# Designing a minibinder against a strand edge of LptC

The edge of a beta sheet poses a particular chemical problem. Its backbone offers hydrogen bonds to almost any strand that lines up beside it, so a binder must also suit the surrounding side chains, here a mixture of greasy and charged groups. Our target is LptC, the periplasmic protein of the LPS export ABC transporter, from a Rhodothermaceae bacterium. Every structure and binding outcome here comes from prediction, and none has been measured.

The target sequence: MISQADSDLDESLPRLRISADHVQWVGESDTTIQHLQGLEKKVEVVIHDSTGAFSALLKADHVIYYKDEEYFIAEGGVLIETDDDRTLATERIGWWERDQLLRTDEFVHITTPEEIVSGMGLEATEDLSTYQIGRFRAEIMIDQ

The starting minibinder, 85 residues long: NIRIRLNAEDLSSESFNIDTAEEFIYKILRKLLGDFFIFAIRARKSDDGINVTAEAEDEDGKLYTANLIYDKEKKQADLELEELD

Predicted starting complex, target first:
């Protein structure tokens, strides 16, 4: 039973600082799946760039970390806020931390200083510097 | 293709902004298409106003793009609805 982010988790993920009310491990010794849950507060994942500067903050009710795949799933009122005033809201999103990529098939709402975009399905960088939402725009870019 | 001009009486300068553009284009498309589904909406600031695009499908499976250009000084919007295929 753990009431705070695991130090082993922080050590293996140097770009991240994770805060959760509860952490539970599932599986065998070398195939660890970690469930991070917010009870009083949402799970918070602070993401830093390669220089160590703040890049983004992710909040969700539940975060699942698949260590062998270096992959996260965030679910339940997911909110991502970047250092340059970009936000993303969705109910469930996959995050490949090593590749810095986000993907979901769910409805997504993005706000930036220049635009508001919403639609079904997203592929994006974790800092939201690039993103593609919607059916037609993805098809046009693929069919170059 | 359907083209529509909306004027100040149809638009409140205080009610039409980037934060409300999504709801606004949804209401217009409901009146034009009846029941429909929107795949994506993009509302983007421009020097003179707001550009809104949407991708939608009606009950019959017909696909549409909608392009709304709002002029902030004139408080007018021009909407073009184009059927694909």
């Amino acid at each position: 039973m753990i009431s705070q982010a695991d130090s082993d988790l922080d050590e293996s993920l140097p770009r991240l600082r994770i805060s959760a009310d509860h952490v539970q491990w599932v599986g065998e010794s070398d195939t660890t799946i970690q469930h991070l849950q917010g009870l009083e507060k949402k799970v918070e994942v602070v993401i830093h760039d390669s220089t160590g500067a703040f890049s983004a903050l992710l909040k969700a009710d539940h975060v699942i970390y698949y260590k062998d795949e270096e992959y996260f799933i965030a679910e339940g009122g997911v909110l991502i806020e970047t250092d340059d005033d970009r936000t993303l809201a969705t109910e469930r999103i996959g995050w490949w931390e090593r590749d810095q990529l986000l993907r979901t098939d769910e409805f997504v709402h993005i706000t930036t200083p220049e635009e508001i975009v919403s639609g079904m399905g997203l592929e994006a960088t974790e800092d939201l510097s690039t993103y593609q939402i919607g059916r037609f725009r993805a098809e046009i870019m693929i069919d170059q | 293709n359907i083209r529509i001009r909306l004027n100040a009486e149809d638009l409140s300068s205080e009610s039409f902004n980037i934060d409300t553009a999504e709801e606004f284009i949804y209401k217009i498309l409901r009146k034009l298409l009846g029941d429909f589904f929107i795949f994506a909406i993009r509302a983007r600031k421009s020097d003179d106003g707001i550009n809104v695009t949407a991708e939608a499908e009606d009950e019959d499976g017909k696909l549409y793009t909608a392009n709304l250009i709002y002029d902030k000084e004139k408080k007018q919007a021009d909407l073009e609805l184009e059927e694909l295929d």

In the starting model, the binder's second strand pairs with the target backbone from E114 to M120. Its first helix lies against target E115 and I116, while its third and fourth strands reach target F136. Each step mutates the best design so far, which we call the parent sequence.

1. Binder I41, in the second strand, forms a backbone hydrogen bond with target S118. Should we worry that I41L might wreck binding? No, it is predicted to enhance it, and the mutation is kept. L41 holds the same bond, but the binder shifts, losing the hydrogen bond from its E22 to target S118 and the contact between its L84 and target F136. Leucine's shape may let the binder settle better, though the contacts alone don't explain the gain.

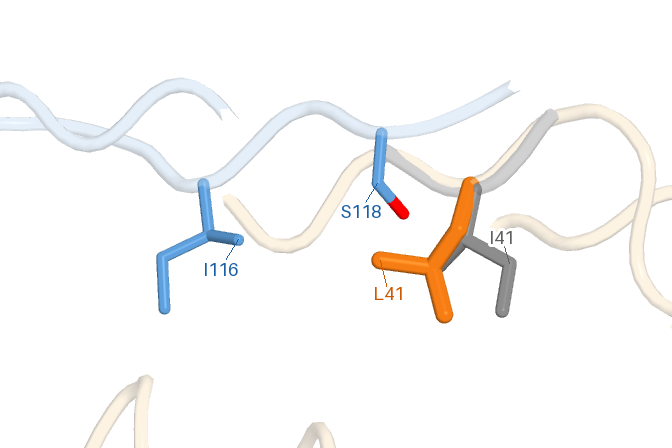
I41L beside target I116 and S118, with the old side chain in gray, the new one in orange and target residues in blue. Here and below, any dashes link polar atoms that lie close in one sampled model; the text goes by what most predictions agree on, which may be fewer bonds.

2. On the same strand, F39 pairs with the backbone of target M120 and leans on R135, A40 grazes target S118 and G119, and A43 pairs with target I116. What is the binding outcome of F39Y, A40G and A43I together? A predicted improvement, so all three join the parent sequence. The backbone bonds persist, Y39 is off R135 in this model, and binder R42 now rests against target F136, which G40 also brushes. Glycine may make room for that ring, and isoleucine generally suits strands, but no single mutation can take the credit.

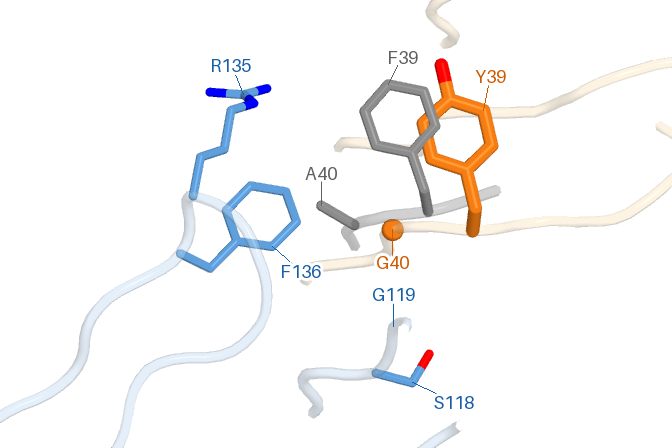
F39Y and A40G with target S118, G119, R135 and F136.

3. Binder L41 meets target S118 through its backbone. What affinity change is expected for L41T? A large decrease. Threonine keeps the backbone bond and even adds a hydrogen bond to S118, while binder E22 comes away from target I116. The position probably needs hydrophobic bulk more than an extra polar contact.

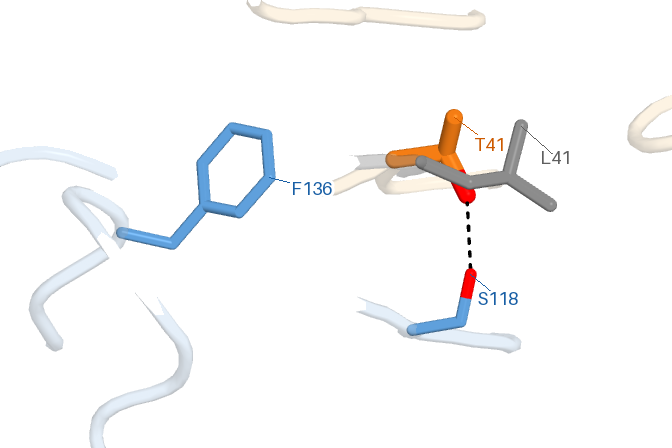
L41T with target S118 and F136.

4. In the parent sequence, helix residue E22 hydrogen-bonds to target H109 and lies against I116. Should we expect E22S to boost binding? No, expect a steep decline. The variant has no reliable modelled placement on the target, so its contacts can't be read. Serine is plausibly too short to span the gap that glutamate bridges.

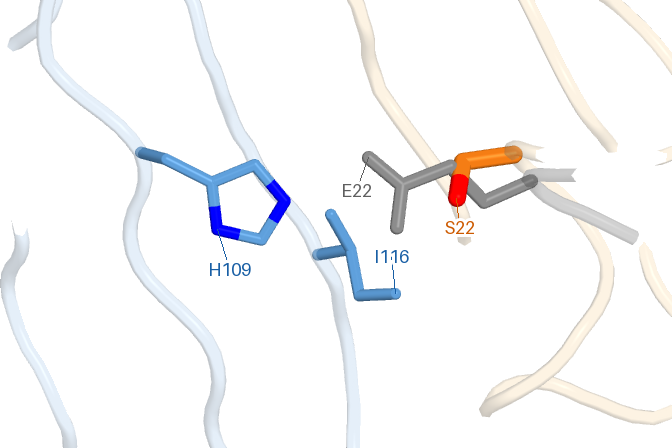
E22S laid onto the parent's pose, with target H109 and I116.

5. Also in the helix, I18 sits against target E115 and I116. Is I18L harmful or helpful to the complex? Helpful, by prediction, and it is carried forward. L18 retains those neighbours and reaches target E114 too, although binder R42 loses a hydrogen bond to the backbone of target R137. The wider contact may explain the gain, along with leucine's greater comfort in a helix.

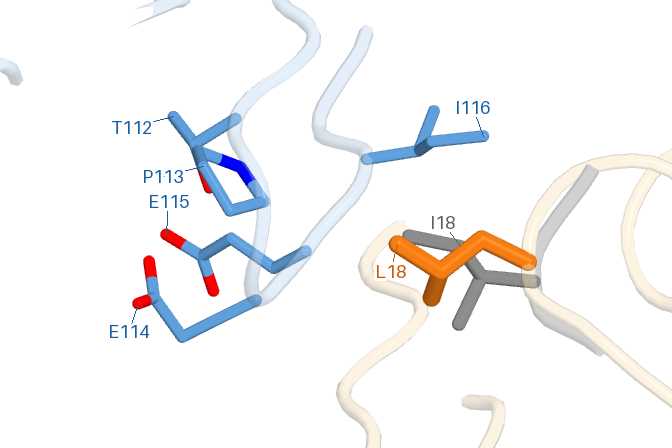
I18L beside the target stretch from T112 to I116.

6. Binder G40 skims target S118 and G119, L41 pairs with S118, and E55, in the third strand, touches target F136. Is there reason to fear the combination of G40S, L41Q and E55M? Yes, binding is predicted to worsen. The binder shifts: Q41 keeps its backbone bond and S40 makes only glancing contact, but M55 meets target I140 in place of F136, and binder T53 leaves F136 as well. A polar residue at 41 may be costly, as in step 3, though the three effects can't be separated.

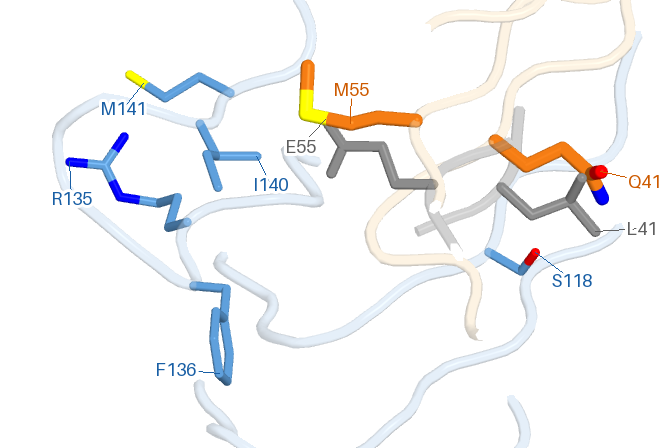
L41Q and E55M with target S118, R135, F136, I140 and M141.

7. Helix residue D19 only just reaches target I116. What does D19N do to binding? No meaningful shift is predicted, and the parent sequence stays. N19 is equally peripheral, and binder T53 slips off target F136 without evident cost. The negative charge at 19 seems dispensable.

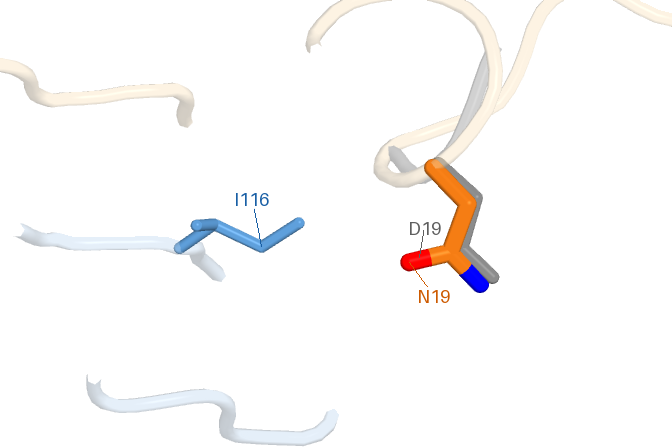
D19N near target I116.

8. Binder T65, in the fourth strand, has no consistent contact with the target. How is affinity expected to change with T65R? It increases in the prediction, and this becomes the parent sequence. R65 reaches target A138, and binder E57 gains a salt bridge with target R135. The longer side chain probably extends the interface to a surface that threonine cannot reach.

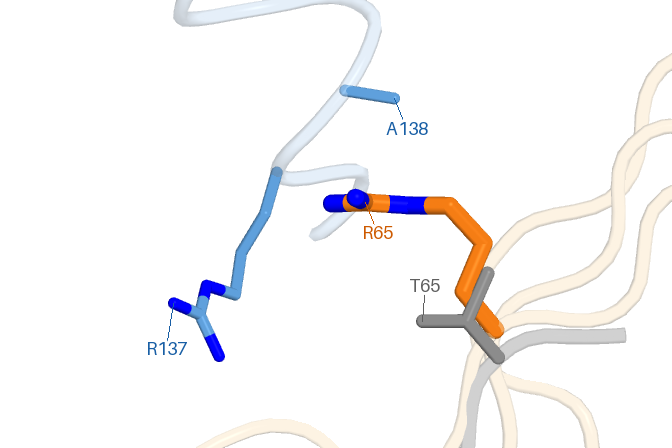
T65R with target R137 and A138.

9. Binder Q76, in the fifth strand, also makes no lasting target contact. Is Q76I likely to strengthen binding? No, expect a decline. I76 doesn't engage the target either, and the salt bridge from binder E57 to target R135 disappears. Any effect is presumably indirect, and the contacts don't show how it arises.

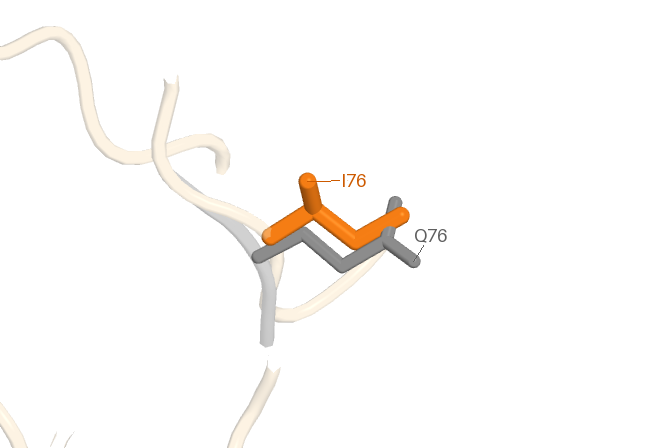
Q76I, with no target residue close enough to draw.

10. Binder E55 now lies along target F136, R137 and A138, hydrogen-bonding to the backbone of R137 and A138, while D48 in a loop and N67 in the fourth strand have no regular target partner. Do D48E, E55F and N67T help or harm the complex? They are predicted to harm it badly. F55 touches target I140 instead, E48 and T67 stay uninvolved, and binder R42 loses target F136. E55F is the natural suspect, since a phenyl ring cannot replace those hydrogen bonds, but it isn't tested alone.

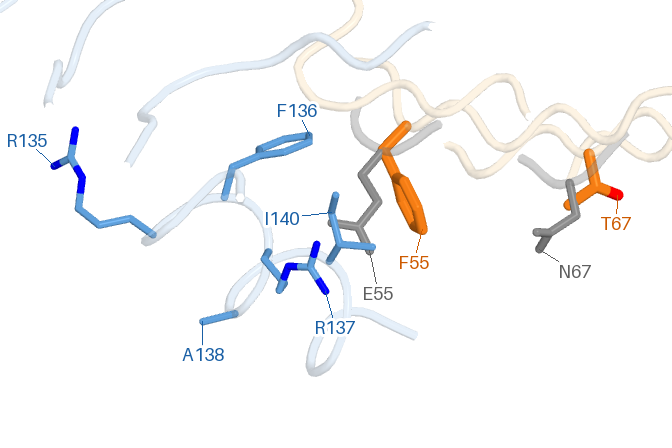
E55F and N67T with target R135 through A138 and I140.

11. Binder I38, in the pairing strand, lightly brushes target F107. Should I38L worry us? Yes, modelled binding gets worse. L38 brushes F107 just as lightly, but binder Y39 comes off target R135, and binder R42 and T53 come off F136. Isoleucine's branching near the backbone favors strands, so it may be holding its neighbours in position.

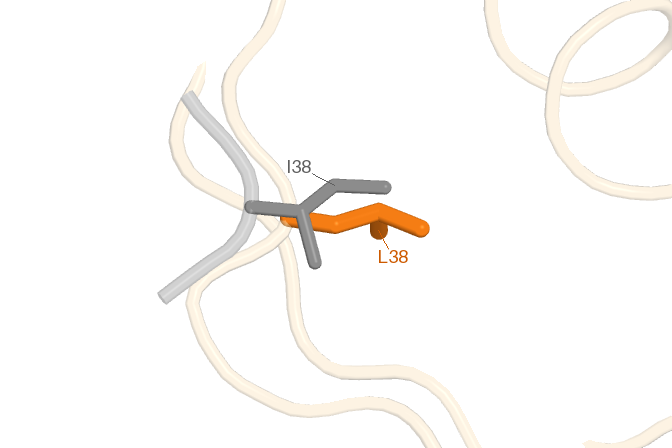
I38L, with no target residue near enough to be shown.

12. Binder E55 holds the target from F136 to A138, E57 forms a salt bridge with target R135, and loop residue L84 has no stable target contact. What comes of E55D, E57I and L84R together? A large reduction in predicted binding. No trustworthy arrangement of the complex emerges. Shortening one acid and removing the other could undo the hold on this stretch, though L84R may also contribute.

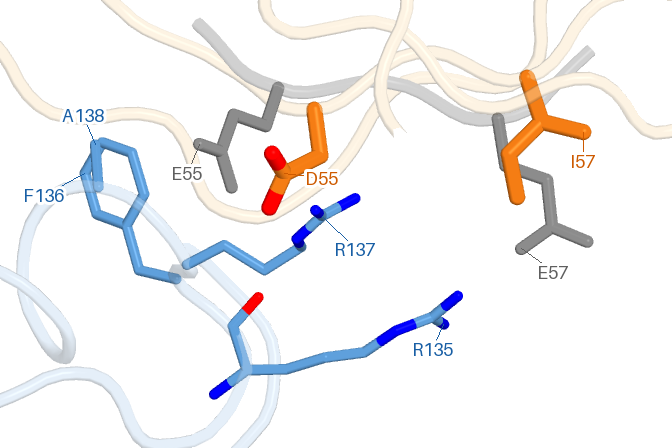
E55D and E57I laid onto the parent's pose, with target R135 through A138.

13. Binder F37 nestles against target F107 and M120, and Y39 pairs with M120 while leaning on R135. At the strand's other end, K45 pairs with and lies against target E114 and hydrogen-bonds to the backbone of P113. What affinity change should we expect from F37V, Y39G and K45N? A sharp computed decrease. G39 and N45 retain only their backbone pairing, V37 loses steady contact, and binder R42 leaves target F136. The blame can't be divided, but strand pairing alone appears insufficient.

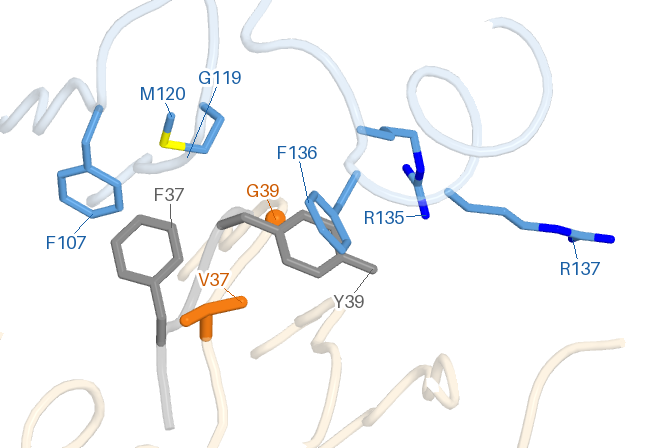
Y39G and F37V with target F107, G119, M120 and R135 through R137.

14. Binder V52, in the third strand, has no persistent contact with the target. Should V52G give binding a lift? No, a decline is predicted. G52 makes no steady contact either, but others rearrange: binder L41 gains target I116, E55 trades its contact with target F136 for a salt bridge to R135, and binder Y39 and T53 lose R135 and F136 respectively. Glycine may loosen the sheet that presents these side chains.

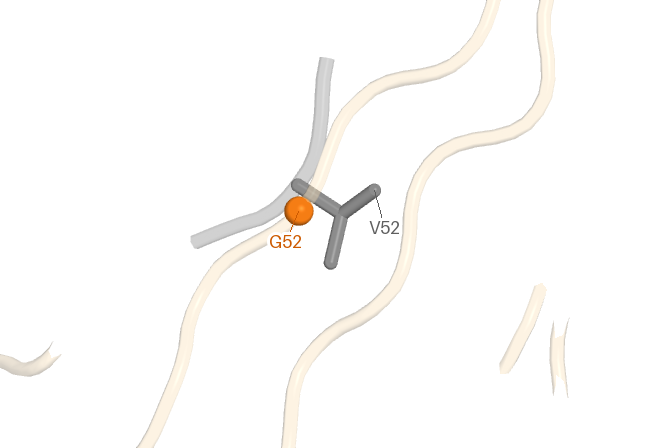
V52G, with no target residue within drawing range.

15. Binder Y39 pairs with target M120 and rests against R135. Is Y39E good or bad for the complex? Very bad, according to the prediction. The backbone bond survives, but E39 no longer lies against R135. Binder E57 loses its salt bridge to that arginine and R42 loses target F136, although I38 settles onto target F107. An acid near arginine sounds attractive, yet the results with phenylalanine, tyrosine, glycine and glutamate suggest that an aromatic ring suits this position better.

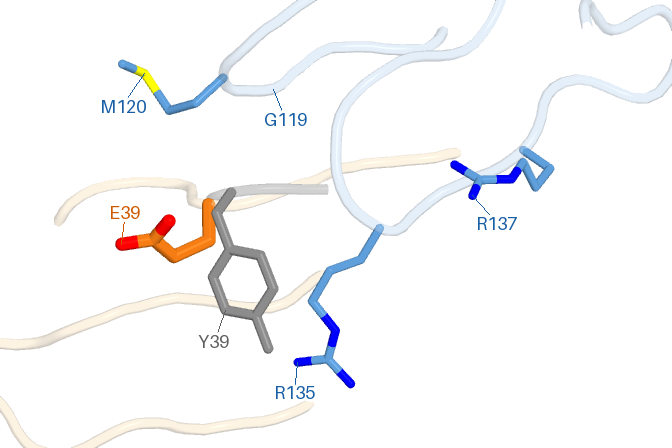
Y39E with target G119, M120, R135 and R137.

16. Binder D19 still sits at the fringe of target I116. Could reversing its charge with D19K wreck binding? No, it seems to leave predicted binding alone, and the parent sequence is retained. K19 makes the same faint contact. Together with step 7, this suggests that charge matters little here.

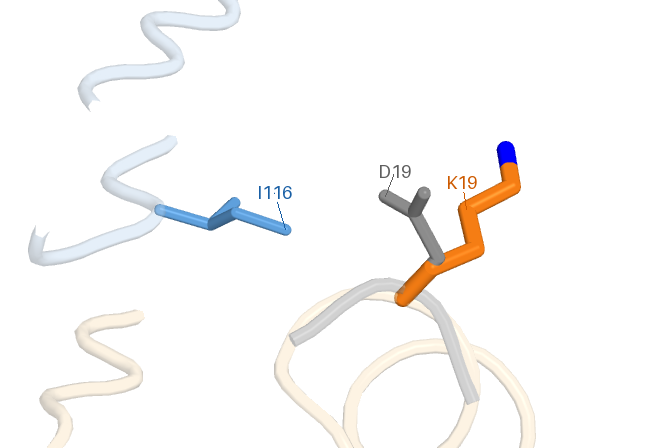
D19K near target I116.

The best design is the one from step 8, carrying I18L, F39Y, A40G, I41L, A43I and T65R. It is predicted to bind far better than the start, and its interface is modelled with confidence.

Its sequence: NIRIRLNAEDLSSESFNLDTAEEFIYKILRKLLGDFFIYGLRIRKSDDGINVTAEAEDEDGKLYRANLIYDKEKKQADLELEELD

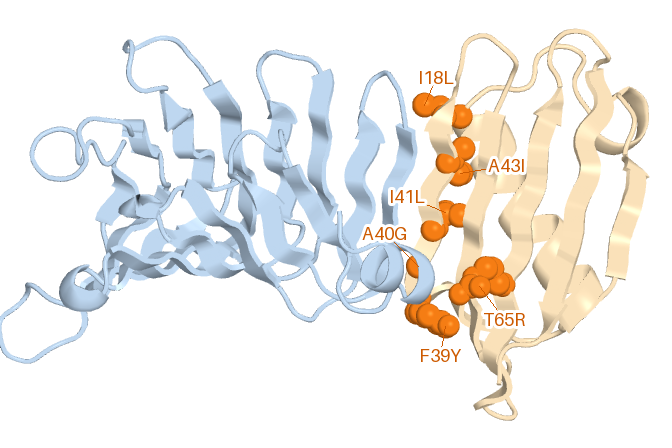
The final complex, with the target in pale blue, the binder in pale orange and side chains that differ from the start as orange spheres.

So what does this target want? The predictions favor a binder strand whose residues 39, 41, 43 and 45 pair with target M120, S118, I116 and E114, supported by substantial side chains. That means aromatic rings at 37 and 39, leucine at 41 and a long lysine at 45, with the clearest evidence at 39 and 41. Glycine at 40 and isoleucine at 43 belong to a favorable combination. Binder R42 and R44 form salt bridges with target E115, and R42 also with E139, though neither is varied.

Around that strand, the predictions favor leucine at 18 and glutamate at 22, which cover target I116 and, from 22, reach H109. On the other flank they favor arginine at 65 against target A138 and, on evidence from combined mutations only, glutamates at 55 and 57 facing target R135 to A138. Position 19 tolerates changes of charge. Avoid polar residues at 41, shortening 22 and removing the ring at 39, and be careful with binder I38, V52 and Q76, where mutations weaken predicted binding despite little or no direct contact with the target.